Student: The target is a HAD-superfamily hydrolase from Halalkaliarchaeum desulfuricum: MDGVLLRGRETEPWVYARAADYVIEELDLSPSDPQRELLRKHRCDEEIVAVCETLGVSLETFWERKEAHASRIENRRIRDGERTPFEDAEAVFELARDRQLGVVSNNRHETVEFVAEYLEFDEVLEYVRGRDPTVEAFRQLRKPNPHYIFEALASLDNSDGWYVGDRPKDMLAAERAGLDGIFLRRTFNQKETPDVEPTHEIDSLYELKTVLPPENDDC

The starting design is a 66-residue minibinder: ERPNLSASYRLSLRLYREQRREDRNGDGGDRWRRLRANRANGFPVIFSFDDDDDDDYEELRRLQQQ

Backbone model:
Amino acid sequence: MDGVLLRGRETEPWVYARAADYVIEELDLSPSDPQRELLRKHRCDEEIVAVCETLGVSLETFWERKEAHASRIENRRIRDGERTPFEDAEAVFELARDRQLGVVSNNRHETVEFVAEYLEFDEVLEYVRGRDPTVEAFRQLRKPNPHYIFEALASLDNSDGWYVGDRPKDMLAAERAGLDGIFLRRTFNQKETPDVEPTHEIDSLYELKTVLPPENDDC
Amino acid sequence: ERPNLSASYRLSLRLYREQRREDRNGDGGDRWRRLRANRANGFPVIFSFDDDDDDDYEELRRLQQQ
Repeated sequence: MDGVLLRGRETEPWVYARAADYVIEELDLSPSDPQRELLRKHRCDEEIVAVCETLGVSLETFWERKEAHASRIENRRIRDGERTPFEDAEAVFELARDRQLGVVSNNRHETVEFVAEYLEFDEVLEYVRGRDPTVEAFRQLRKPNPHYIFEALASLDNSDGWYVGDRPKDMLAAERAGLDGIFLRRTFNQKETPDVEPTHEIDSLYELKTVLPPENDDC
Repeated sequence: ERPNLSASYRLSLRLYREQRREDRNGDGGDRWRRLRANRANGFPVIFSFDDDDDDDYEELRRLQQQ
């Protein structure tokens, strides 16, 4: 599964399953087999709340610990080469010469920071933000909510900009944040149609320098 | 260690670092500061990557509109 910078569109379900098993052991919980299977899914709805209540743990505690383990497991997979950057991810280095760059992702913040460091982007990215490892962030603040995009704009001291994504929800999040959306076409999303029309569609990150307007000359 | 970075990627990284070093060492911090100021005056480019789950999009859209 392909994304924008890193191959693979999502954290695989088995990562969350193993993370749940770590929390169960860590907190000495005794779930039934059906309860364990529910806890192993990447969910925090009312059914999961009920399981946590039965086990004597708050959903917030279970979720936060599970998210931390998921990041450790996923970051080790990435370090071990199980997910690699796209070939055109190198376009970021040329863009960085002339533009403020940032990342805003629905992935866990700890993993987003790890990937930025692992790809050697920490020198070129002025802002890096994933979601908080909380129930509220997962339920309410993920894209298409513009929440984390607004945090990025505030940190970058700007009210306009470009948001590059490969999913329909990225274009809606960009619209809600007042940004221009750029929709990146990959092999896996050729049939996906955003509800919000992108300002540009591109077939590779190399095209960004062509479709982005020249920088302002204020000096 | 980063064995999964392609040779093209590593070359692009080296060229960026070399240019940044030349910018800092040439007319020094003045040139580097001007480049940063010009980037700060341009509109930012923000990347999405490694999204969680497309299957929840319609549900999230509905919940967030409440």

How does it sit?

Tutor: All structures and outcomes here are computed, not measured. The binder's first helix lies against target F93, while its strand, V45 to F47, pairs with the target strands carrying G102 and V164. An acidic loop follows, and the last helix rests against target P144 and L172.

Student: Does the S12A, G42N variant bind more tightly than the starting design?

Tutor: Yes, it is predicted to. Binder A12 settles against target E90, which serine only grazed. N42 adds a side chain that hydrogen-bonds to the target's D98 backbone and touches R99. Either could help, and both enter the parent sequence.

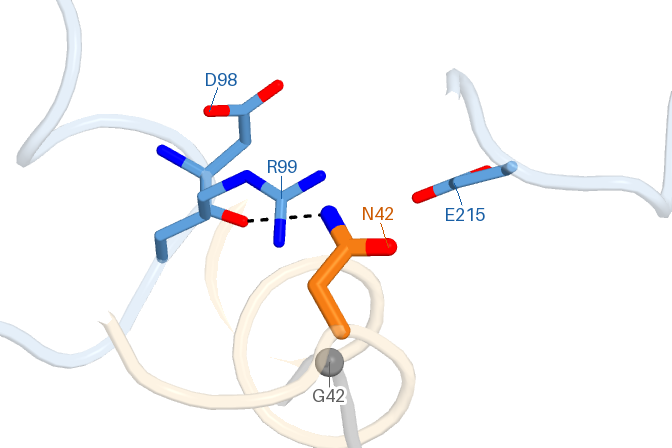
G42N near target D98, R99 and E215, with the old side chain gray, the new orange and target residues blue. In every panel, a dashed line is a polar contact in that particular model; only those that persist from model to model count as bonds in the text.

Student: With S8G and D53S, is binding tightened or loosened?

Tutor: Seemingly neither, in the model. Glycine loses the hydrogen bond to target E90, and S53 trades a salt bridge with target K169 for a backbone hydrogen bond. Both original contacts look dispensable. The parent sequence stands.

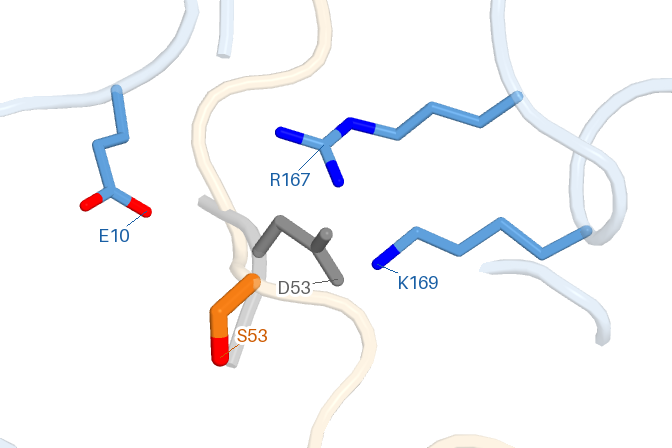
D53S near target E10, R167 and K169.

Student: If built, would the R39H, F47N variant beat the parent sequence?

Tutor: Probably not; it is expected to fall short, and its placement is uncertain. Binder R39 pairs with target E126, and F47 nestles among target V92, L101 and L208. Polar asparagine plausibly suits that greasy site poorly, though histidine may share the blame.

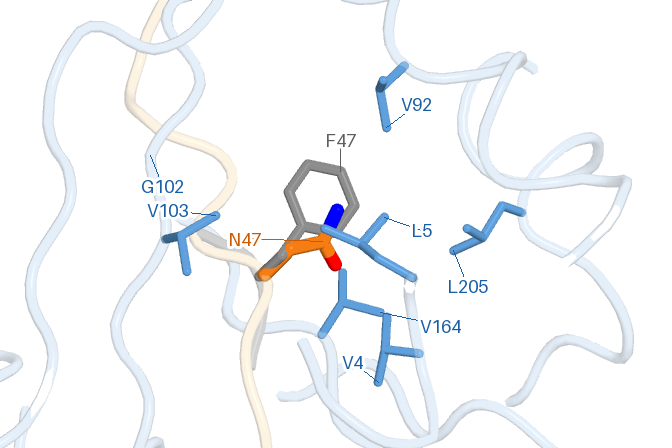
F47N near target V92, V103 and V164.

Student: Would E1S with F49L count as affinity maturation?

Tutor: No, predicted affinity stays flat. Binder position 1 hardly engages either way. L49 leaves target V103 and V112 but gains backbone hydrogen bonds to target V104 and N106, perhaps an even trade. Neither is kept.

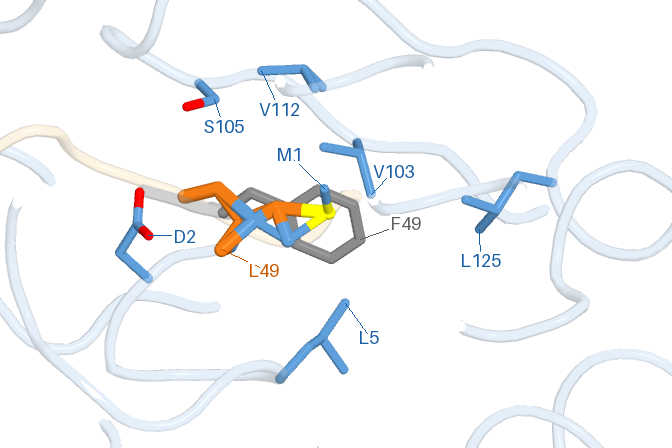
F49L near target V103, S105 and V112.

Student: Do R39M and F47M strengthen or weaken the complex?

Tutor: Neither, by prediction, so the parent sequence stays. M39 loses the salt bridge but still touches target D98 and R99. M47 keeps the strand pairing and contact with target V92 and V164, suggesting this site needs hydrophobicity more than a ring.

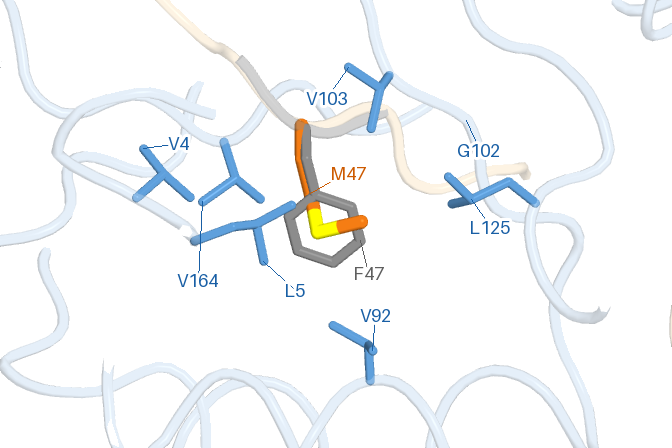
F47M near target V4, V92 and V164.

Student: Does the R2L, S48Y variant bind more tightly?

Tutor: No; predicted binding is weaker, with no reliable placement. Binder R2 only skims target Y118, whereas S48 hydrogen-bonds to target K143 and D170. Tyrosine may crowd that polar spot, but the mutations aren't separated.

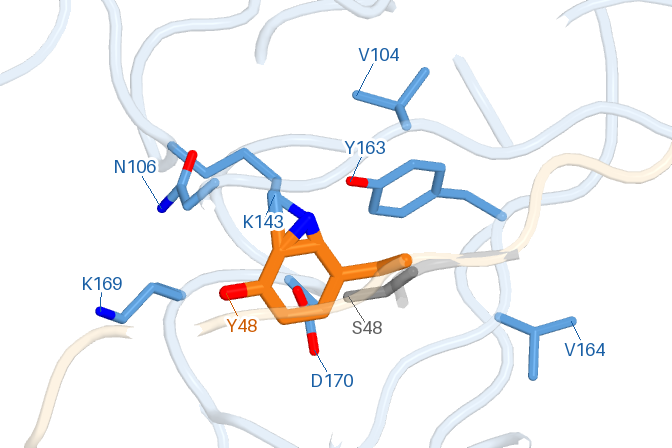
S48Y near target K143, Y163 and D170.

Student: Do Y9V and N42V tighten or loosen binding?

Tutor: Loosen it, by the look of the prediction, which cannot settle on an arrangement. Binder Y9 spans target P85, F93 and F121 and hydrogen-bonds to the L119 backbone. Valine probably lacks that reach, and at 42 it cannot offer asparagine's side-chain hydrogen bond.

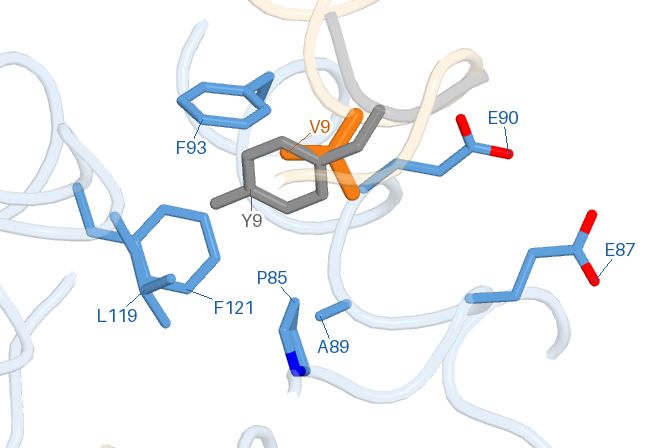
Y9V near target P85, F93 and L119.

Student: Would F49L with D53S beat the parent sequence?

Tutor: Probably not; they are predicted to be even. Again L49 shifts from target V103 and V112 toward S105, and S53 swaps its salt bridge to target K169 for a backbone bond. Both seem tolerated; neither is adopted.

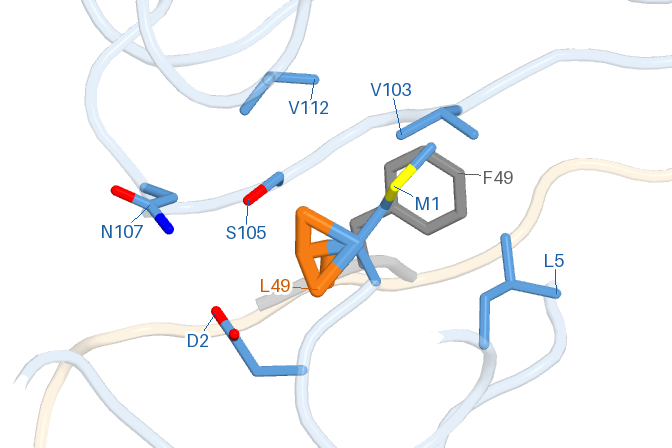
F49L near target M1, V103 and S105.

Student: Would F43P with D50F mature affinity?

Tutor: Yes, in the model, and both carry forward. Binder D50 hydrogen-bonded to target N107; phenylalanine instead reaches target L6, R83, T111 and V115, plausibly burying more nonpolar surface. P43 touches target W162 and may stiffen the approach to the strand, so the credit is unresolved.

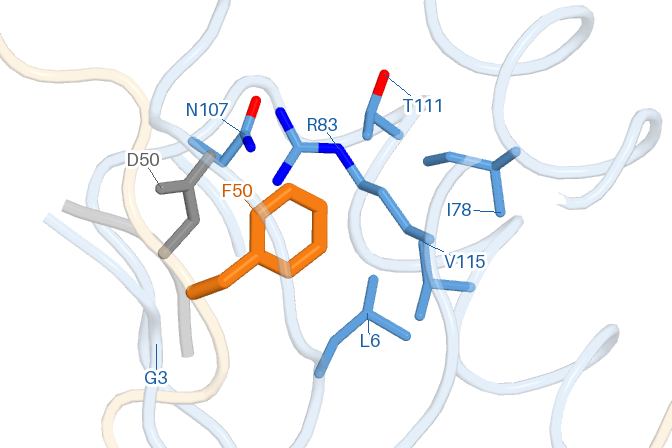
D50F near target L6, T111 and V115.

Student: Do L5Q and P43F strengthen or weaken the complex?

Tutor: They weaken it, computationally. Binder L5 rests against target P85, a nonpolar contact glutamine gives up. Restoring F43 exchanges target W162 for G161. Either loss could matter, and the parent sequence keeps leucine and proline.

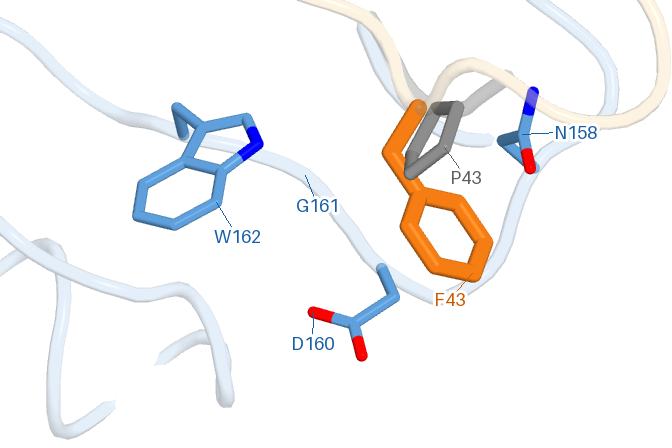
P43F near target D160, G161 and W162.

Student: Does the I46R, D55E variant bind more tightly?

Tutor: No; predicted binding is far weaker, and the binder's position is doubtful. Binder D55 has no lasting contact, but I46 sits among target V103, V104, L156 and Y163. Forcing a long, charged side chain there is the likelier cause.

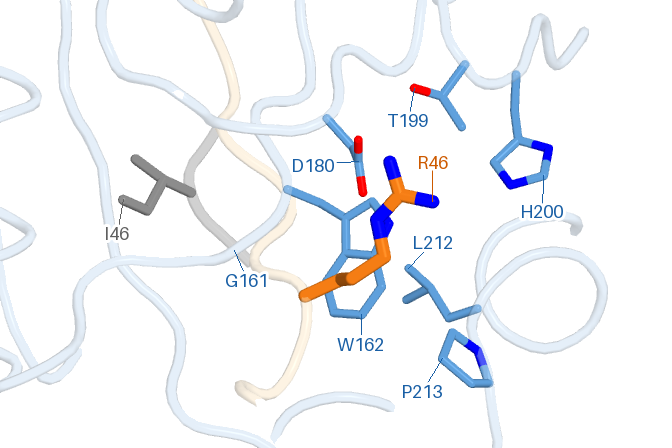
I46R laid onto the earlier design's pose, near target G161, W162 and D180.

Student: With D54M and R61G, is binding tightened or loosened?

Tutor: Neither, apparently, in the prediction. M54 finds target E10, while G61 gives up contact with target L172 and the salt bridge to D195. The effects may cancel or both be small. The parent sequence is unchanged.

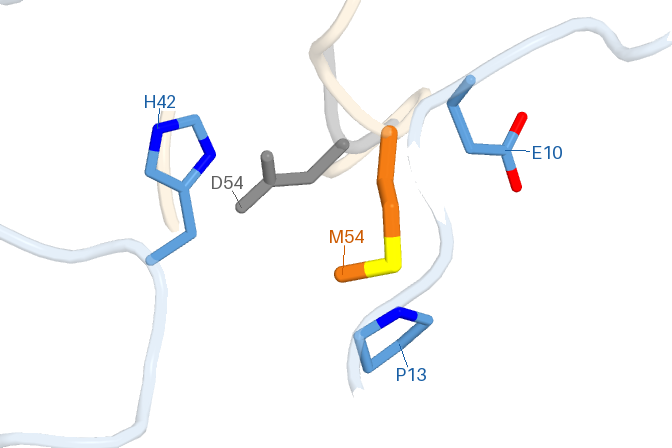
D54M near target E10, P13 and H42.

Student: Would the N38R, D52P variant beat the parent sequence?

Tutor: Most likely, the model says, so both are kept. R38 replaces hydrogen bonds to the target's tail with a salt bridge to target D98. P52 surrenders salt bridges to target R108 and R131 but lies against N106 and N107. Charge pairing or a stiffer loop could explain the gain.

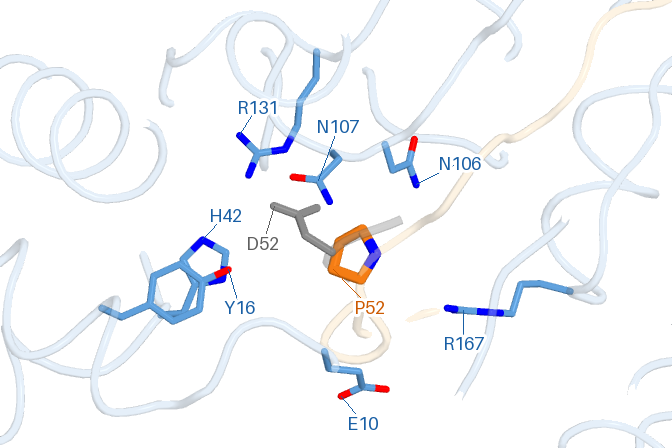
D52P near target N106, N107 and R131.

Student: Would Y16L with R61Y mature affinity?

Tutor: No, they erode predicted affinity. At binder position 16, leucine keeps target V124 but loses F93. Y61 loses target L172 and D195, though glycine lost those too without an overall penalty, which hints that the missing ring at 16 matters more.

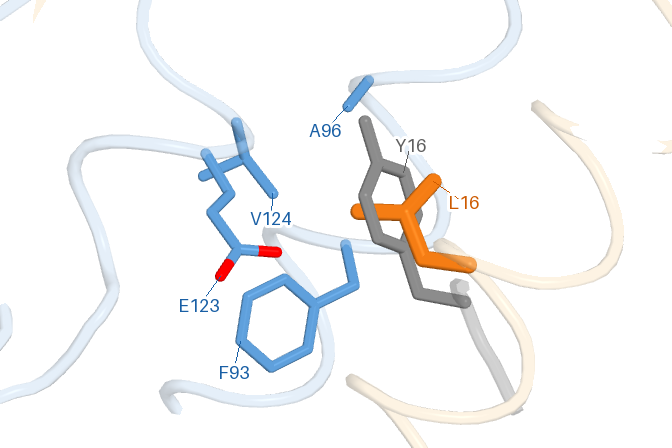
Y16L near target F93, A96 and V124.

Student: Do N41A and Q65E strengthen or weaken the complex?

Tutor: The prediction shows neither, and they are left behind. Binder N41 only brushed the target's tail, so alanine loses little. E65 gains a salt bridge to target R176, but binder D55 loses its own, perhaps offsetting it.

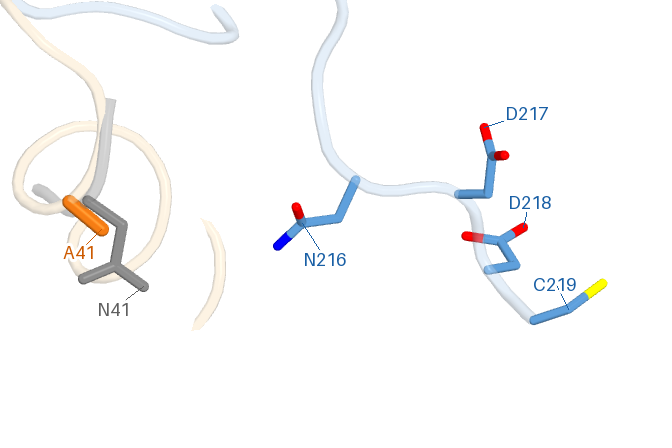
N41A near target N216, D218 and C219.

Student: Does the R2N, F49L variant bind more tightly?

Tutor: Yes, as modelled, and it becomes the parent sequence. N2 trades a salt bridge with target E120 for a hydrogen bond to the Y118 backbone, and binder N4 also gains contact with target Y118. L49 keeps target V112 and V115 but sheds other contacts. Its earlier variants were neutral, which points toward N2, although the surrounding sequence has changed.

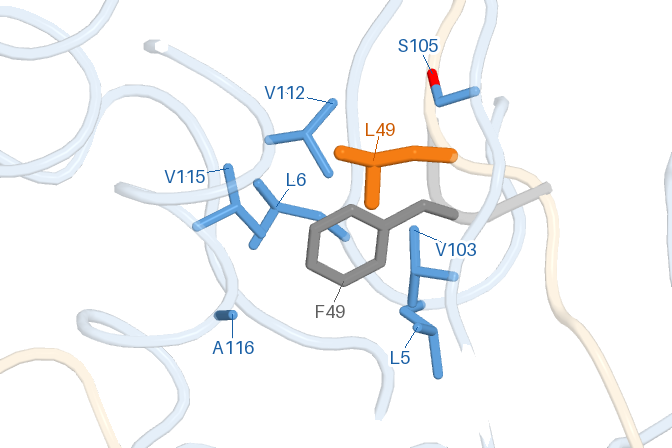
F49L near target V103, V112 and V115.

Student: With S8Y and K replacing R39, the mutation R39K, is binding tightened or loosened?

Tutor: Tightened, by the look of the model, and both are kept. K39 preserves the salt bridge to target E126 and adds contact with Q100. Y8 loses serine's hydrogen bond and scarcely meets target E90. These contacts don't clearly explain the gain.

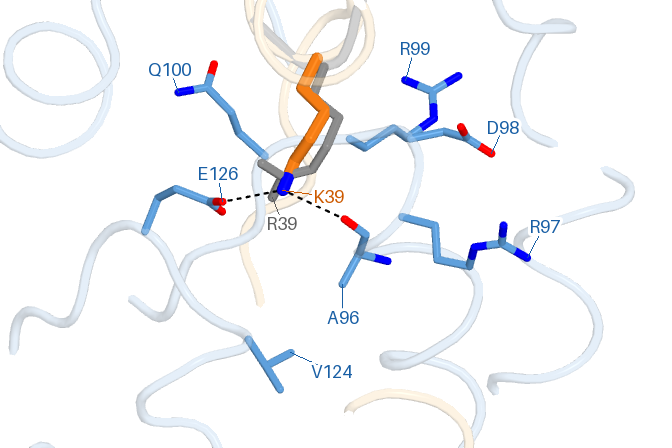
R39K near target R97, Q100 and E126.

Student: Which design is best overall?

Tutor: This last one, predicted to bind far better than the start, with a confidently modelled interface. It carries R2N, S8Y, S12A, N38R, R39K, G42N, F43P, F49L, D50F and D52P: ENPNLSAYYRLALRLYREQRREDRNGDGGDRWRRLRARKANNPPVIFSLFDPDDDDYEELRRLQQQ

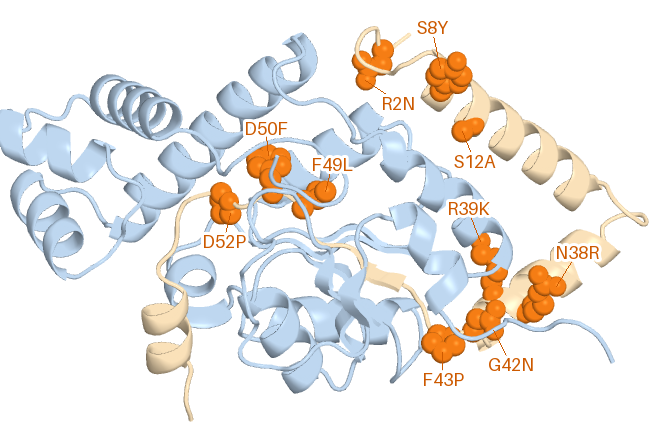
The final complex, with the target pale blue, the binder pale orange and side chains that differ from the start as orange spheres.

Student: What does this target want from a binder?

Tutor: The predictions favor a paired, hydrophobic strand at binder positions 45 to 47, with isoleucine at 46 and phenylalanine or methionine at 47. After it, they favor a small polar residue at 48, leucine or phenylalanine at 49, and phenylalanine at 50, reaching target L6 and T111. Binder Y9 and Y16 should stay aromatic against target F93, and binder L5 nonpolar beside target P85.

Around that core, they favor asparagines at binder positions 2 and 42 for bonding to the target backbone, prolines at 43 and 52, and positive side chains at 38 and 39 facing target D98 and E126. Mutations came in pairs, so each preference is an inference.

They argue against charged or polar side chains at 46 and 47, bulk at 48, and shrinking either tyrosine at 9 or 16. Adding peripheral salt bridges brings no dependable predicted gain.